# Reading a minibinder interface, substitution by substitution

The target is the UPF0235 protein BN140_2307 from Methanomicrobiales, or possibly one domain of it.

Target sequence: MESYADAVTETGSGVTILLDVTAGARRTSFPAGYNEWRKSIRCQVAAPAVDGKANRAIIDLIAETFGVSRADVSIISGHTSTSKTVAISGLSKPEILKLLSASGA

Starting design, a 92-residue minibinder: SNKDYYTVDEAIALFKKLVKAGIPVDISIKDDNGVLYVSEDDKGNYYVGISNKLSEKKFKKAVKTAKKLAKKFEKIVGKKVTLDIDDDDIDQ

Modelled complex:
């Protein structure tokens, strides 16, 4: 059983999640493990790391995983980096952690 | 200690400070019509784009803002700023 709690931070309107992203992966997978050194949740997308394609795939994947509108998901940091922070409005940290454990990698 | 989001005016001021200080740029911009960004990659290329998916109506307005911002950032940094905008930014 993995604890993702250190990667998830409550905000006034939702949460932020710290991701360690692999673009161009053989399959899309989230959560795809945990990086203890960076306190980040691993995320794999098949989309290539070019011209914002990976970022758009991440937004889609995160919205699908947590059952929220794509408009409620934004990348707020690391737009051109494998280390990214994503904001999700409308959910609490306990709700996020419950959904992460149910998704299981 | 950075904010999660900056206004358009705050982002312009911060961009100028970061460029002058040689600090890599990565700024999220909250606008009435969406969340935008300006970012510098590890090769020194600059981008302005849209950070969330938007209704078509908001998307059209956000694109106008992003184009204006890109031009302002180009004047500040003296380099091309590429627009990272795609029809996939519309929430279908």
């Amino acid at each position: 059983m993995e604890s993702y709690a250190d990667a998830v931070t409550e905000t006034g309107s939702g949460v932020t999640i710290l991701l360690d992203v692999t673009a161009g992966a053989r399959r899309t997978s989230f959560p795809a493990g945990y990086n203890e050194w960076r306190k980040s949740i691993r995320c794999q997308v098949a989309a290539p790391a070019v011209d914002g394609k990976a970022n758009r795939a991440i937004i889609d994947l995160i919205a699908e995983t947590f059952g929220v509108s794509r408009a409620d998901v934004s990348i707020i940091s690391g737009h051109t980096s494998t280390s990214k922070t994503v904001a999700i409005s409308g959910l609490s940290k306990p709700e996020i952690l419950k959904l992460l454990s149910a998704s299981g990698a | 200690s950075n904010k999660d989001y900056y206004t358009v005016d705050e982002a312009i001021a911060l961009f100028k400070k970061l460029v002058k200080a040689g600090i890599p740029v990565d700024i999220s911009i909250k606008d009435d019509n969406g969340v935008l960004y300006v970012s510098e990659d590890d090769k020194g290329n600059y981008y302005v784009g849209i950070s969330n998916k938007l209704s078509e109506k908001k998307f059209k307005k956000a694109v106008k803002t992003a184009k204006k911002l890109a031009k302002k950032f180009e004047k500040i940094v003296g380099k091309k700023v590429t627009l990272d905008i795609d029809d996939d930014d519309i929430d279908q």

The binder lies along a target strand running from Val73 to Ser77 and the following loop, Gly78 to Thr80. Binder Ser51 pairs with target Ile75 backbone to backbone, while binder Asp26, Ser28 and Tyr37 gather around target Ile76 to His79. The binder's acidic tail reaches Arg56 and Arg70 in the target's helices.

All structures and binding effects here are computed, not measured. Each round makes substitutions in the baseline, the best binder design so far.

## Round 1: Ser51→Ala and Asp84→Asn

Do Ser51→Ala and Asp84→Asn make this binder stickier to the target?

Result: Yes, predicted to be stickier. Both enter the baseline.

Loop residue Ala51 keeps the backbone pairing with target Ile75 but gives up serine's side-chain hydrogen bonds to Ile75 and His79. Binder Ser28 now bonds to that histidine in place of Asp26. Asn84, also in a loop, loses the salt bridge to target Arg56, keeps the backbone bond and settles against target Asp51. Removing a negative charge near that aspartate may help, but neither substitution can take the credit alone.

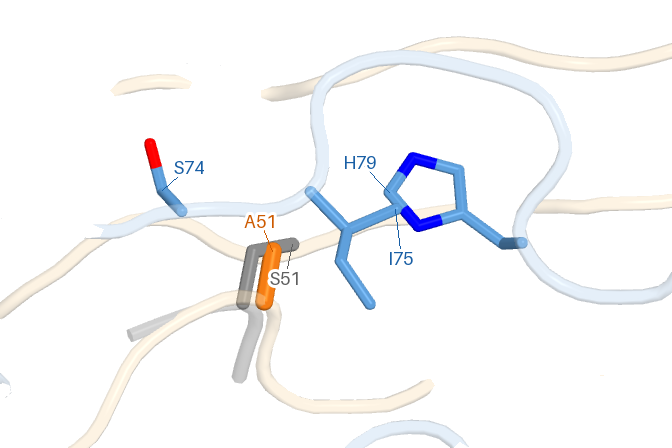
Ser51→Ala beside target Ser74, Ile75 and His79, with the old side chain gray, the new one orange and target residues blue. Here and below, any dashes link polar atoms that lie close in one sampled model; the discussion ignores those that don't recur across predictions.

## Round 2: Asp26→His

What happens to binding in the Asp26→His variant?

Result: It likely drops sharply.

Asp26, on the binder's first strand, rests on target Ser77 and hydrogen-bonds to the backbone of target Gly78. With histidine, no reliable bound arrangement emerges. A compact carboxylate probably suits this loop better than a ring.

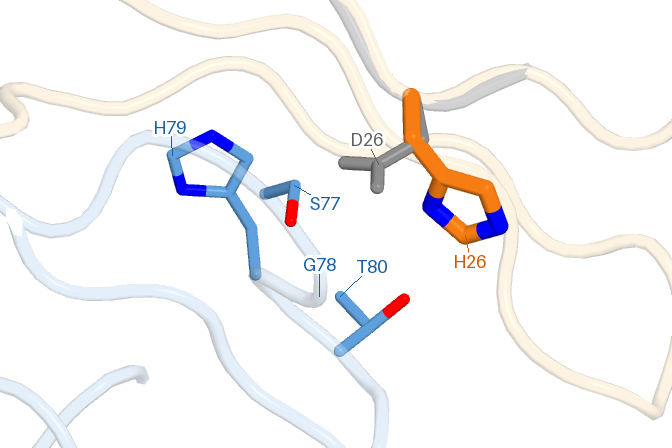
Asp26→His laid onto the baseline's pose, near target Ser77, Gly78, His79 and Thr80.

## Round 3: Asp41→Lys

Should we expect Asp41→Lys to keep, gain or lose binding?

Result: It is likely to lose binding.

On the second strand, Asp41 only grazes target Thr80, whereas lysine packs against it. The added contact does not explain the loss, though the charge reversal might contribute.

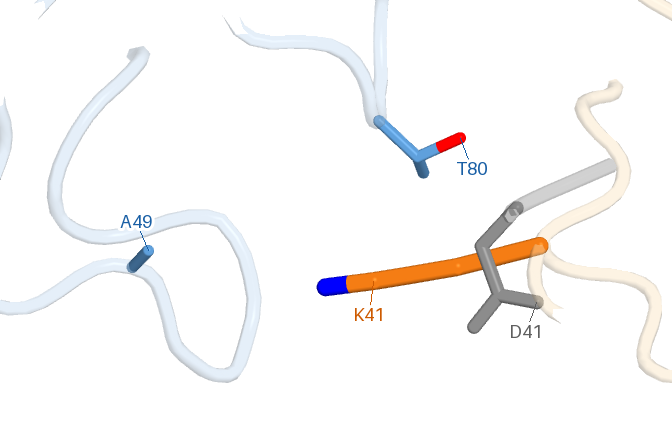
Asp41→Lys with target Ala49 and Thr80.

## Round 4: Ile85→Tyr

Does Ile85→Tyr compromise binding relative to the baseline?

Result: Yes, it is predicted to.

Either side chain at this loop position merely brushes target Arg56, so the ring adds little to the interface. Binder Asp86 trades packing on that arginine for a salt bridge. These changes offer no clear cause.

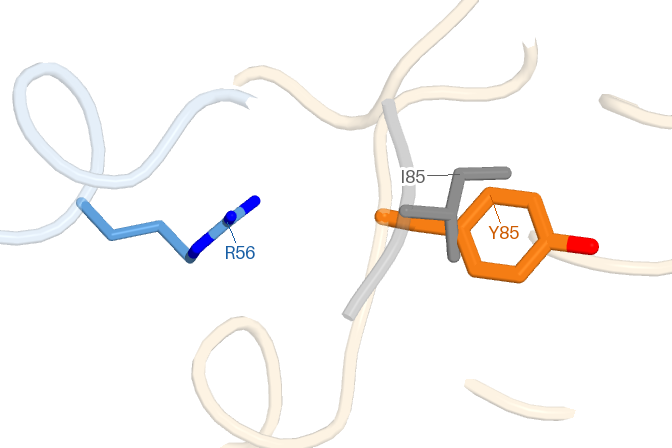
Ile85→Tyr near target Arg56.

## Round 5: Asp26→Lys

Does the binder bind the target better with Asp26→Lys?

Result: No, far worse in the prediction.

The complex can no longer be placed with confidence. Lysine is long and positive, and cannot accept a hydrogen bond as aspartate presumably does from the backbone of target Gly78.

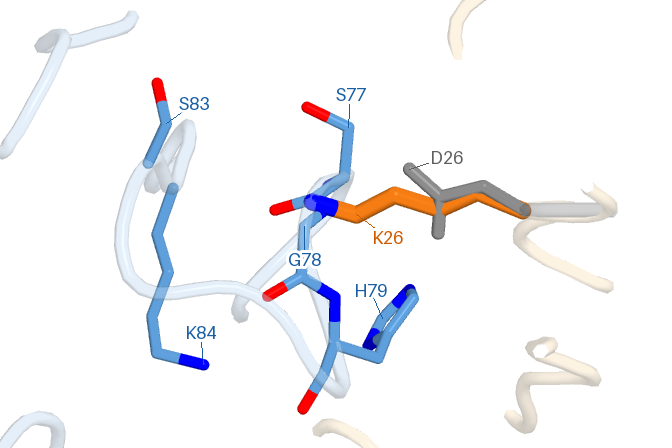
Asp26→Lys laid onto the baseline's pose, with target Ser77, Gly78, His79, Ser83 and Lys84.

## Round 6: Ala51→Val

The Ala51→Val variant and the baseline bind about equally: true or false?

Result: False; the variant is predicted to bind much worse.

Ala51 pairs its backbone with target Ile75, which demands a close approach. Valine branches right beside the backbone and plausibly obstructs that approach, leaving no convincing pose.

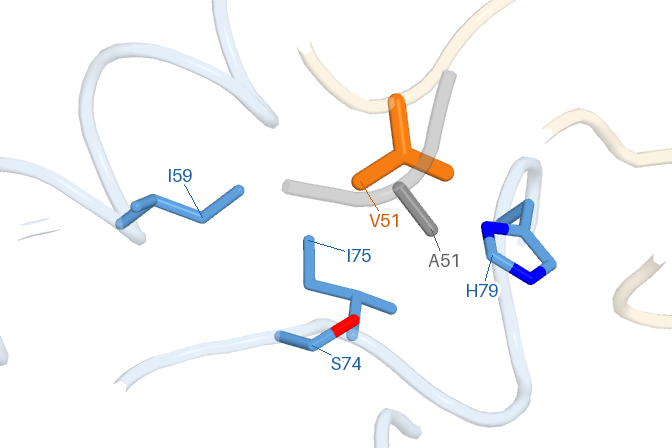
Ala51→Val among target Ile59, Ser74, Ile75 and His79.

## Round 7: Tyr37→Trp

Does Tyr37→Trp make the binder stickier?

Result: No, it is expected to be far less sticky.

Tyr37, on the second strand, lies against target His79. Tryptophan is also aromatic, yet yields no dependable complex. Its double ring may be too large for the space.

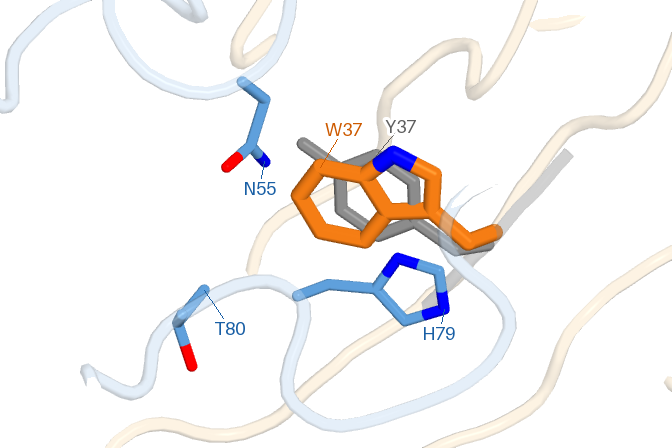
Tyr37→Trp with target Asn55, His79 and Thr80.

## Round 8: Tyr37→Ile

What happens to binding with Tyr37→Ile?

Result: It likely falls a long way.

The binder's placement again becomes uncertain. Isoleucine is hydrophobic but lacks a flat face to lay against target His79, suggesting that shape matters here.

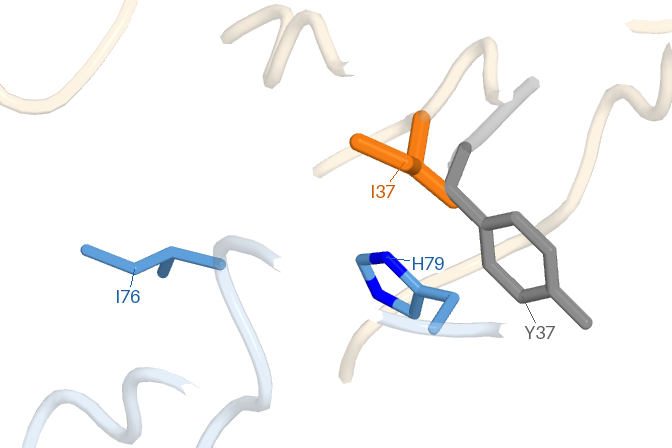
Tyr37→Ile near target Ile76 and His79.

## Round 9: Asp26→Gln and Gln92→Asn

Will Asp26→Gln with Gln92→Asn keep, gain or lose binding?

Result: The pair is likely to lose a great deal.

No trustworthy pose remains. Terminal Gln92 had only skimmed target Arg70, while Asp26 held the backbone of target Gly78. Given the other replacements at position 26, the longer, uncharged glutamine is the likelier cause, though this round cannot separate them.

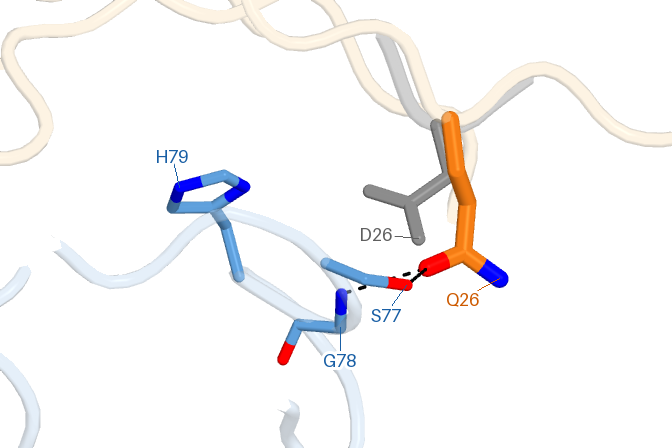
Asp26→Gln with target Ser77, Gly78 and His79.

## Round 10: Ser28→Asn

Does Ser28→Asn compromise binding?

Result: Yes, modelled binding weakens.

On the first strand, asparagine preserves serine's packing on target Ile76 and its hydrogen bonds to the Ile76 backbone and His79. The binder's tail also shifts its contacts with target Arg56. Nothing here clearly explains the loss, although the larger side chain may fit less comfortably.

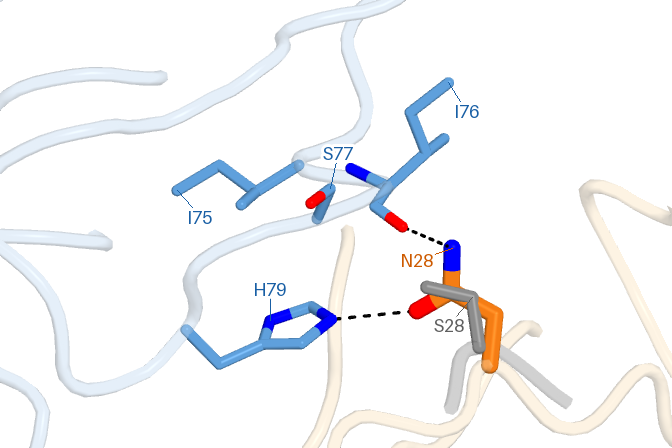
Ser28→Asn beside target Ile75, Ile76, Ser77 and His79.

## Round 11: Asn84→Gln

Is the target bound better with Asn84→Gln?

Result: No, predicted binding is much worse.

Asn84 sits against target Asp51 while its backbone bonds to target Arg56. Glutamine offers the same amide one carbon farther out, and no well-defined complex results. Length appears to be tightly constrained.

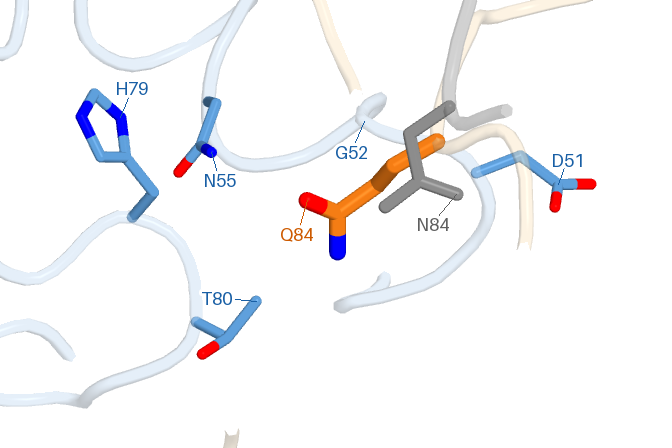
Asn84→Gln with target Asp51, Gly52, Asn55, His79 and Thr80.

## Round 12: Tyr37→Phe and Asn84→Asp

A variant with Tyr37→Phe and Asn84→Asp matches the baseline: true or false?

Result: False; it is computed to bind worse.

Phe37 still packs on target His79. Asp84 regains the salt bridge to target Arg56 but leaves target Asp51. Binder Ser28 and Ser39 lose their hydrogen bonds to target His79 and Thr80, respectively. The missing hydroxyl, the restored charge or both could be responsible.

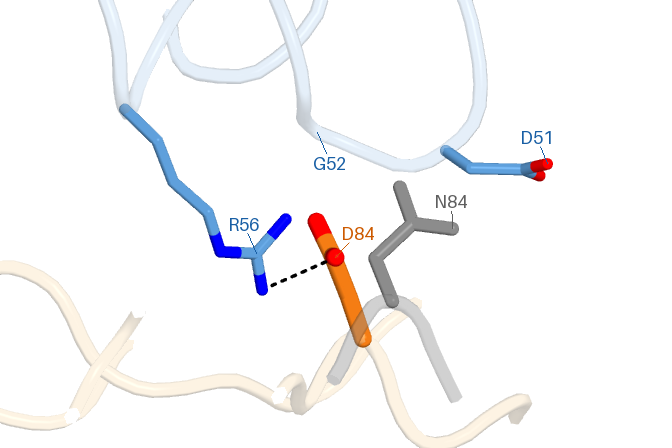
Asn84→Asp near target Asp51, Gly52 and Arg56.

## Round 13: Ala51→Met

Does Ala51→Met make for a stickier binder?

Result: No, the prediction is far less sticky.

Methionine is flexible and unbranched, yet like valine it gives no credible pose. Bulk itself probably interferes with the backbone pairing to target Ile75.

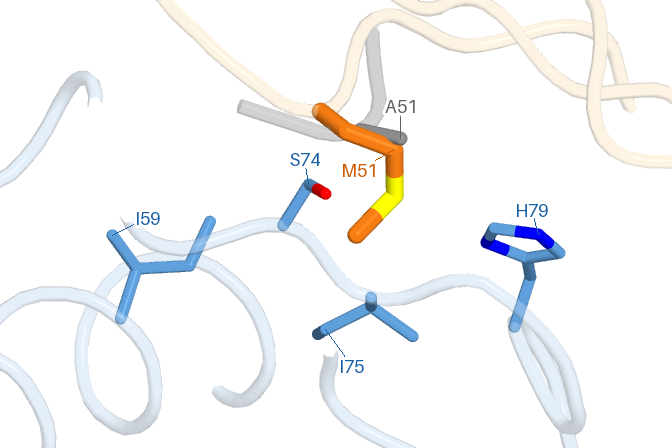
Ala51→Met laid onto the baseline's pose, among target Ile59, Ser74, Ile75 and His79.

## Round 14: Ser39→Pro and Asp91→Ala

What happens to binding with Ser39→Pro and Asp91→Ala?

Result: It likely goes down steeply.

Ser39 had hydrogen-bonded to target Thr80, and Asp91 in the tail had formed a salt bridge with target Arg70. Now the bound arrangement is unresolved. Proline may distort the second strand, and alanine removes a complementary charge; either could matter.

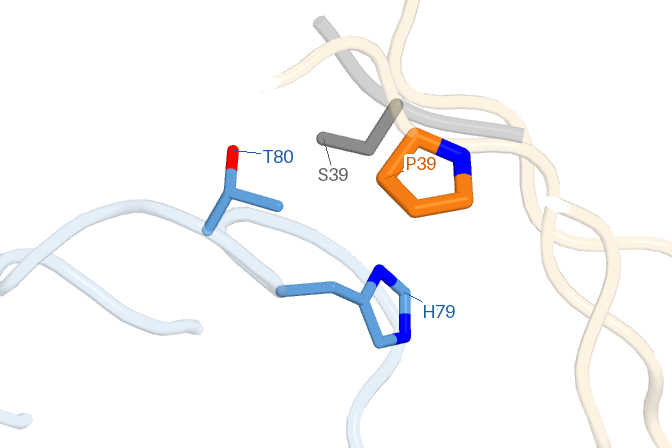
Ser39→Pro beside target His79 and Thr80.

## Round 15: Ser28→Gly and Asp89→Glu

Do we expect Ser28→Gly with Asp89→Glu to keep, gain or lose binding?

Result: A large loss is likely.

The binder finds no reliable position. Glycine removes the side chain that met target Ile76 and His79, and may loosen the strand. Glutamate keeps the tail's charge but lengthens the side chain that bridged to target Arg56. Their effects cannot be told apart.

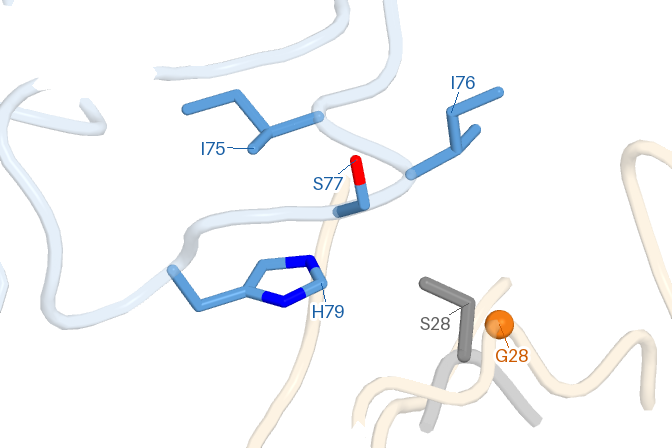
Ser28→Gly with target Ile75, Ile76, Ser77 and His79.

## Round 16: Tyr5→Ser and Glu40→Gln

Do Tyr5→Ser and Glu40→Gln compromise binding?

Result: Yes, they are expected to weaken it.

Tyr5, in the opening loop, covers target Ile76, whereas serine makes no lasting contact. On the second strand, Gln40 retains glutamate's backbone bond to target Thr80. Lost hydrophobic packing is the more plausible explanation, but it is not tested alone.

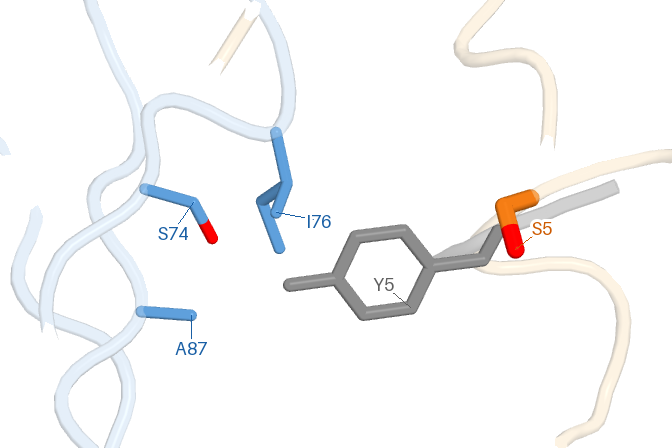
Tyr5→Ser near target Ser74, Ile76 and Ala87.

## Round 17: Asn52→Gln

Does the binder bind better with Asn52→Gln?

Result: Yes, it is predicted to bind better, and Gln52 joins the baseline.

Both loop residues pack on target Ser74, but glutamine also hydrogen-bonds to the backbone of target Ala71. Asparagine lost that bond in round 1, and the extra reach probably restores it.

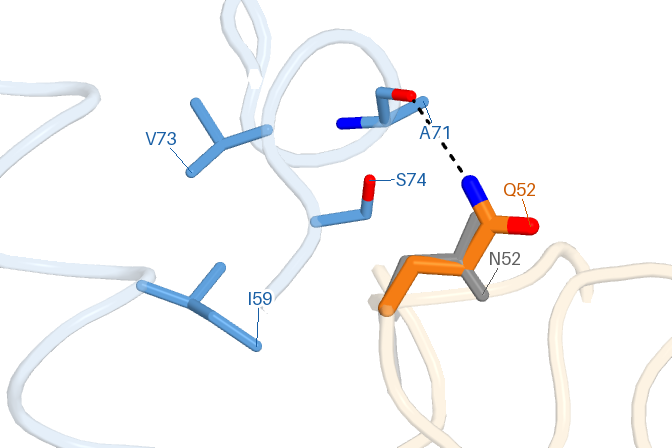
Asn52→Gln with target Ile59, Ala71, Val73 and Ser74.

## Round 18: Ser28→Ala and Ser39→Ala

A variant with Ser28→Ala and Ser39→Ala binds about as well as the baseline: true or false?

Result: False; it is predicted to bind better. Both substitutions are kept.

Ala28 loses serine's hydrogen bonds but still packs on target Ile76. Ala39 gives up the bond to target Thr80 and hardly touches the target. Meanwhile, binder Asp26 regains its bond to target His79, and binder Val35 and Asp41 pack on target Ser74 and Thr80, respectively. Shedding hydroxyls may ease the fit and reduce the cost of displacing water, though neither substitution is isolated.

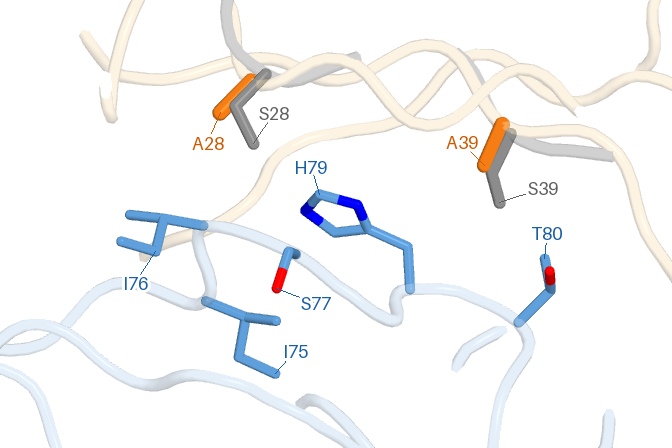
Ser28→Ala and Ser39→Ala with target Ile75, Ile76, Ser77, His79 and Thr80.

## What this target wants

The best design overall carries Ser28→Ala, Ser39→Ala, Ser51→Ala, Asn52→Gln and Asp84→Asn. It has a confidently modelled interface and is predicted to bind far better than the start.

Final sequence: SNKDYYTVDEAIALFKKLVKAGIPVDIAIKDDNGVLYVAEDDKGNYYVGIAQKLSEKKFKKAVKTAKKLAKKFEKIVGKKVTLNIDDDDIDQ

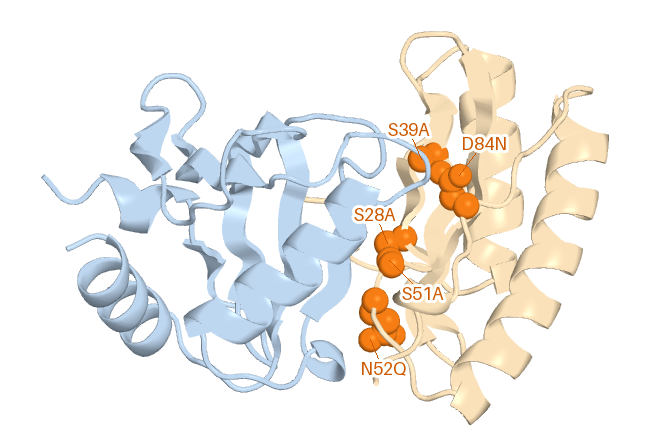
The final complex, with the target pale blue, the binder pale orange and side chains that differ from the start as orange spheres.

Along the target's strand, the predictions favor a close fit: alanine at binder position 51 for backbone pairing with target Ile75, Ala28 and Tyr5 against target Ile76, and Gln52 reaching the backbone of target Ala71.

At the target's Gly78 to Thr80 loop, they favor binder Asp26 as a short, charged hydrogen-bond partner and Tyr37 as a single ring against target His79. Alanine suits binder position 39, at least alongside Ala28.

Toward the helices, the favored design places a short, neutral Asn84 by target Asp51 and keeps binder Asp89 and Asp91 paired with target Arg56 and Arg70.

The predictions argue against replacing binder Asp26, adding bulk at 28 or 51, lengthening 84, or putting tryptophan or isoleucine at 37. Proline at 39 and glycine at 28 are suspect, though each appears only in a pair. Extra hydrogen bonds and salt bridges do not reliably improve predicted binding here; side-chain size and reach seem to matter more.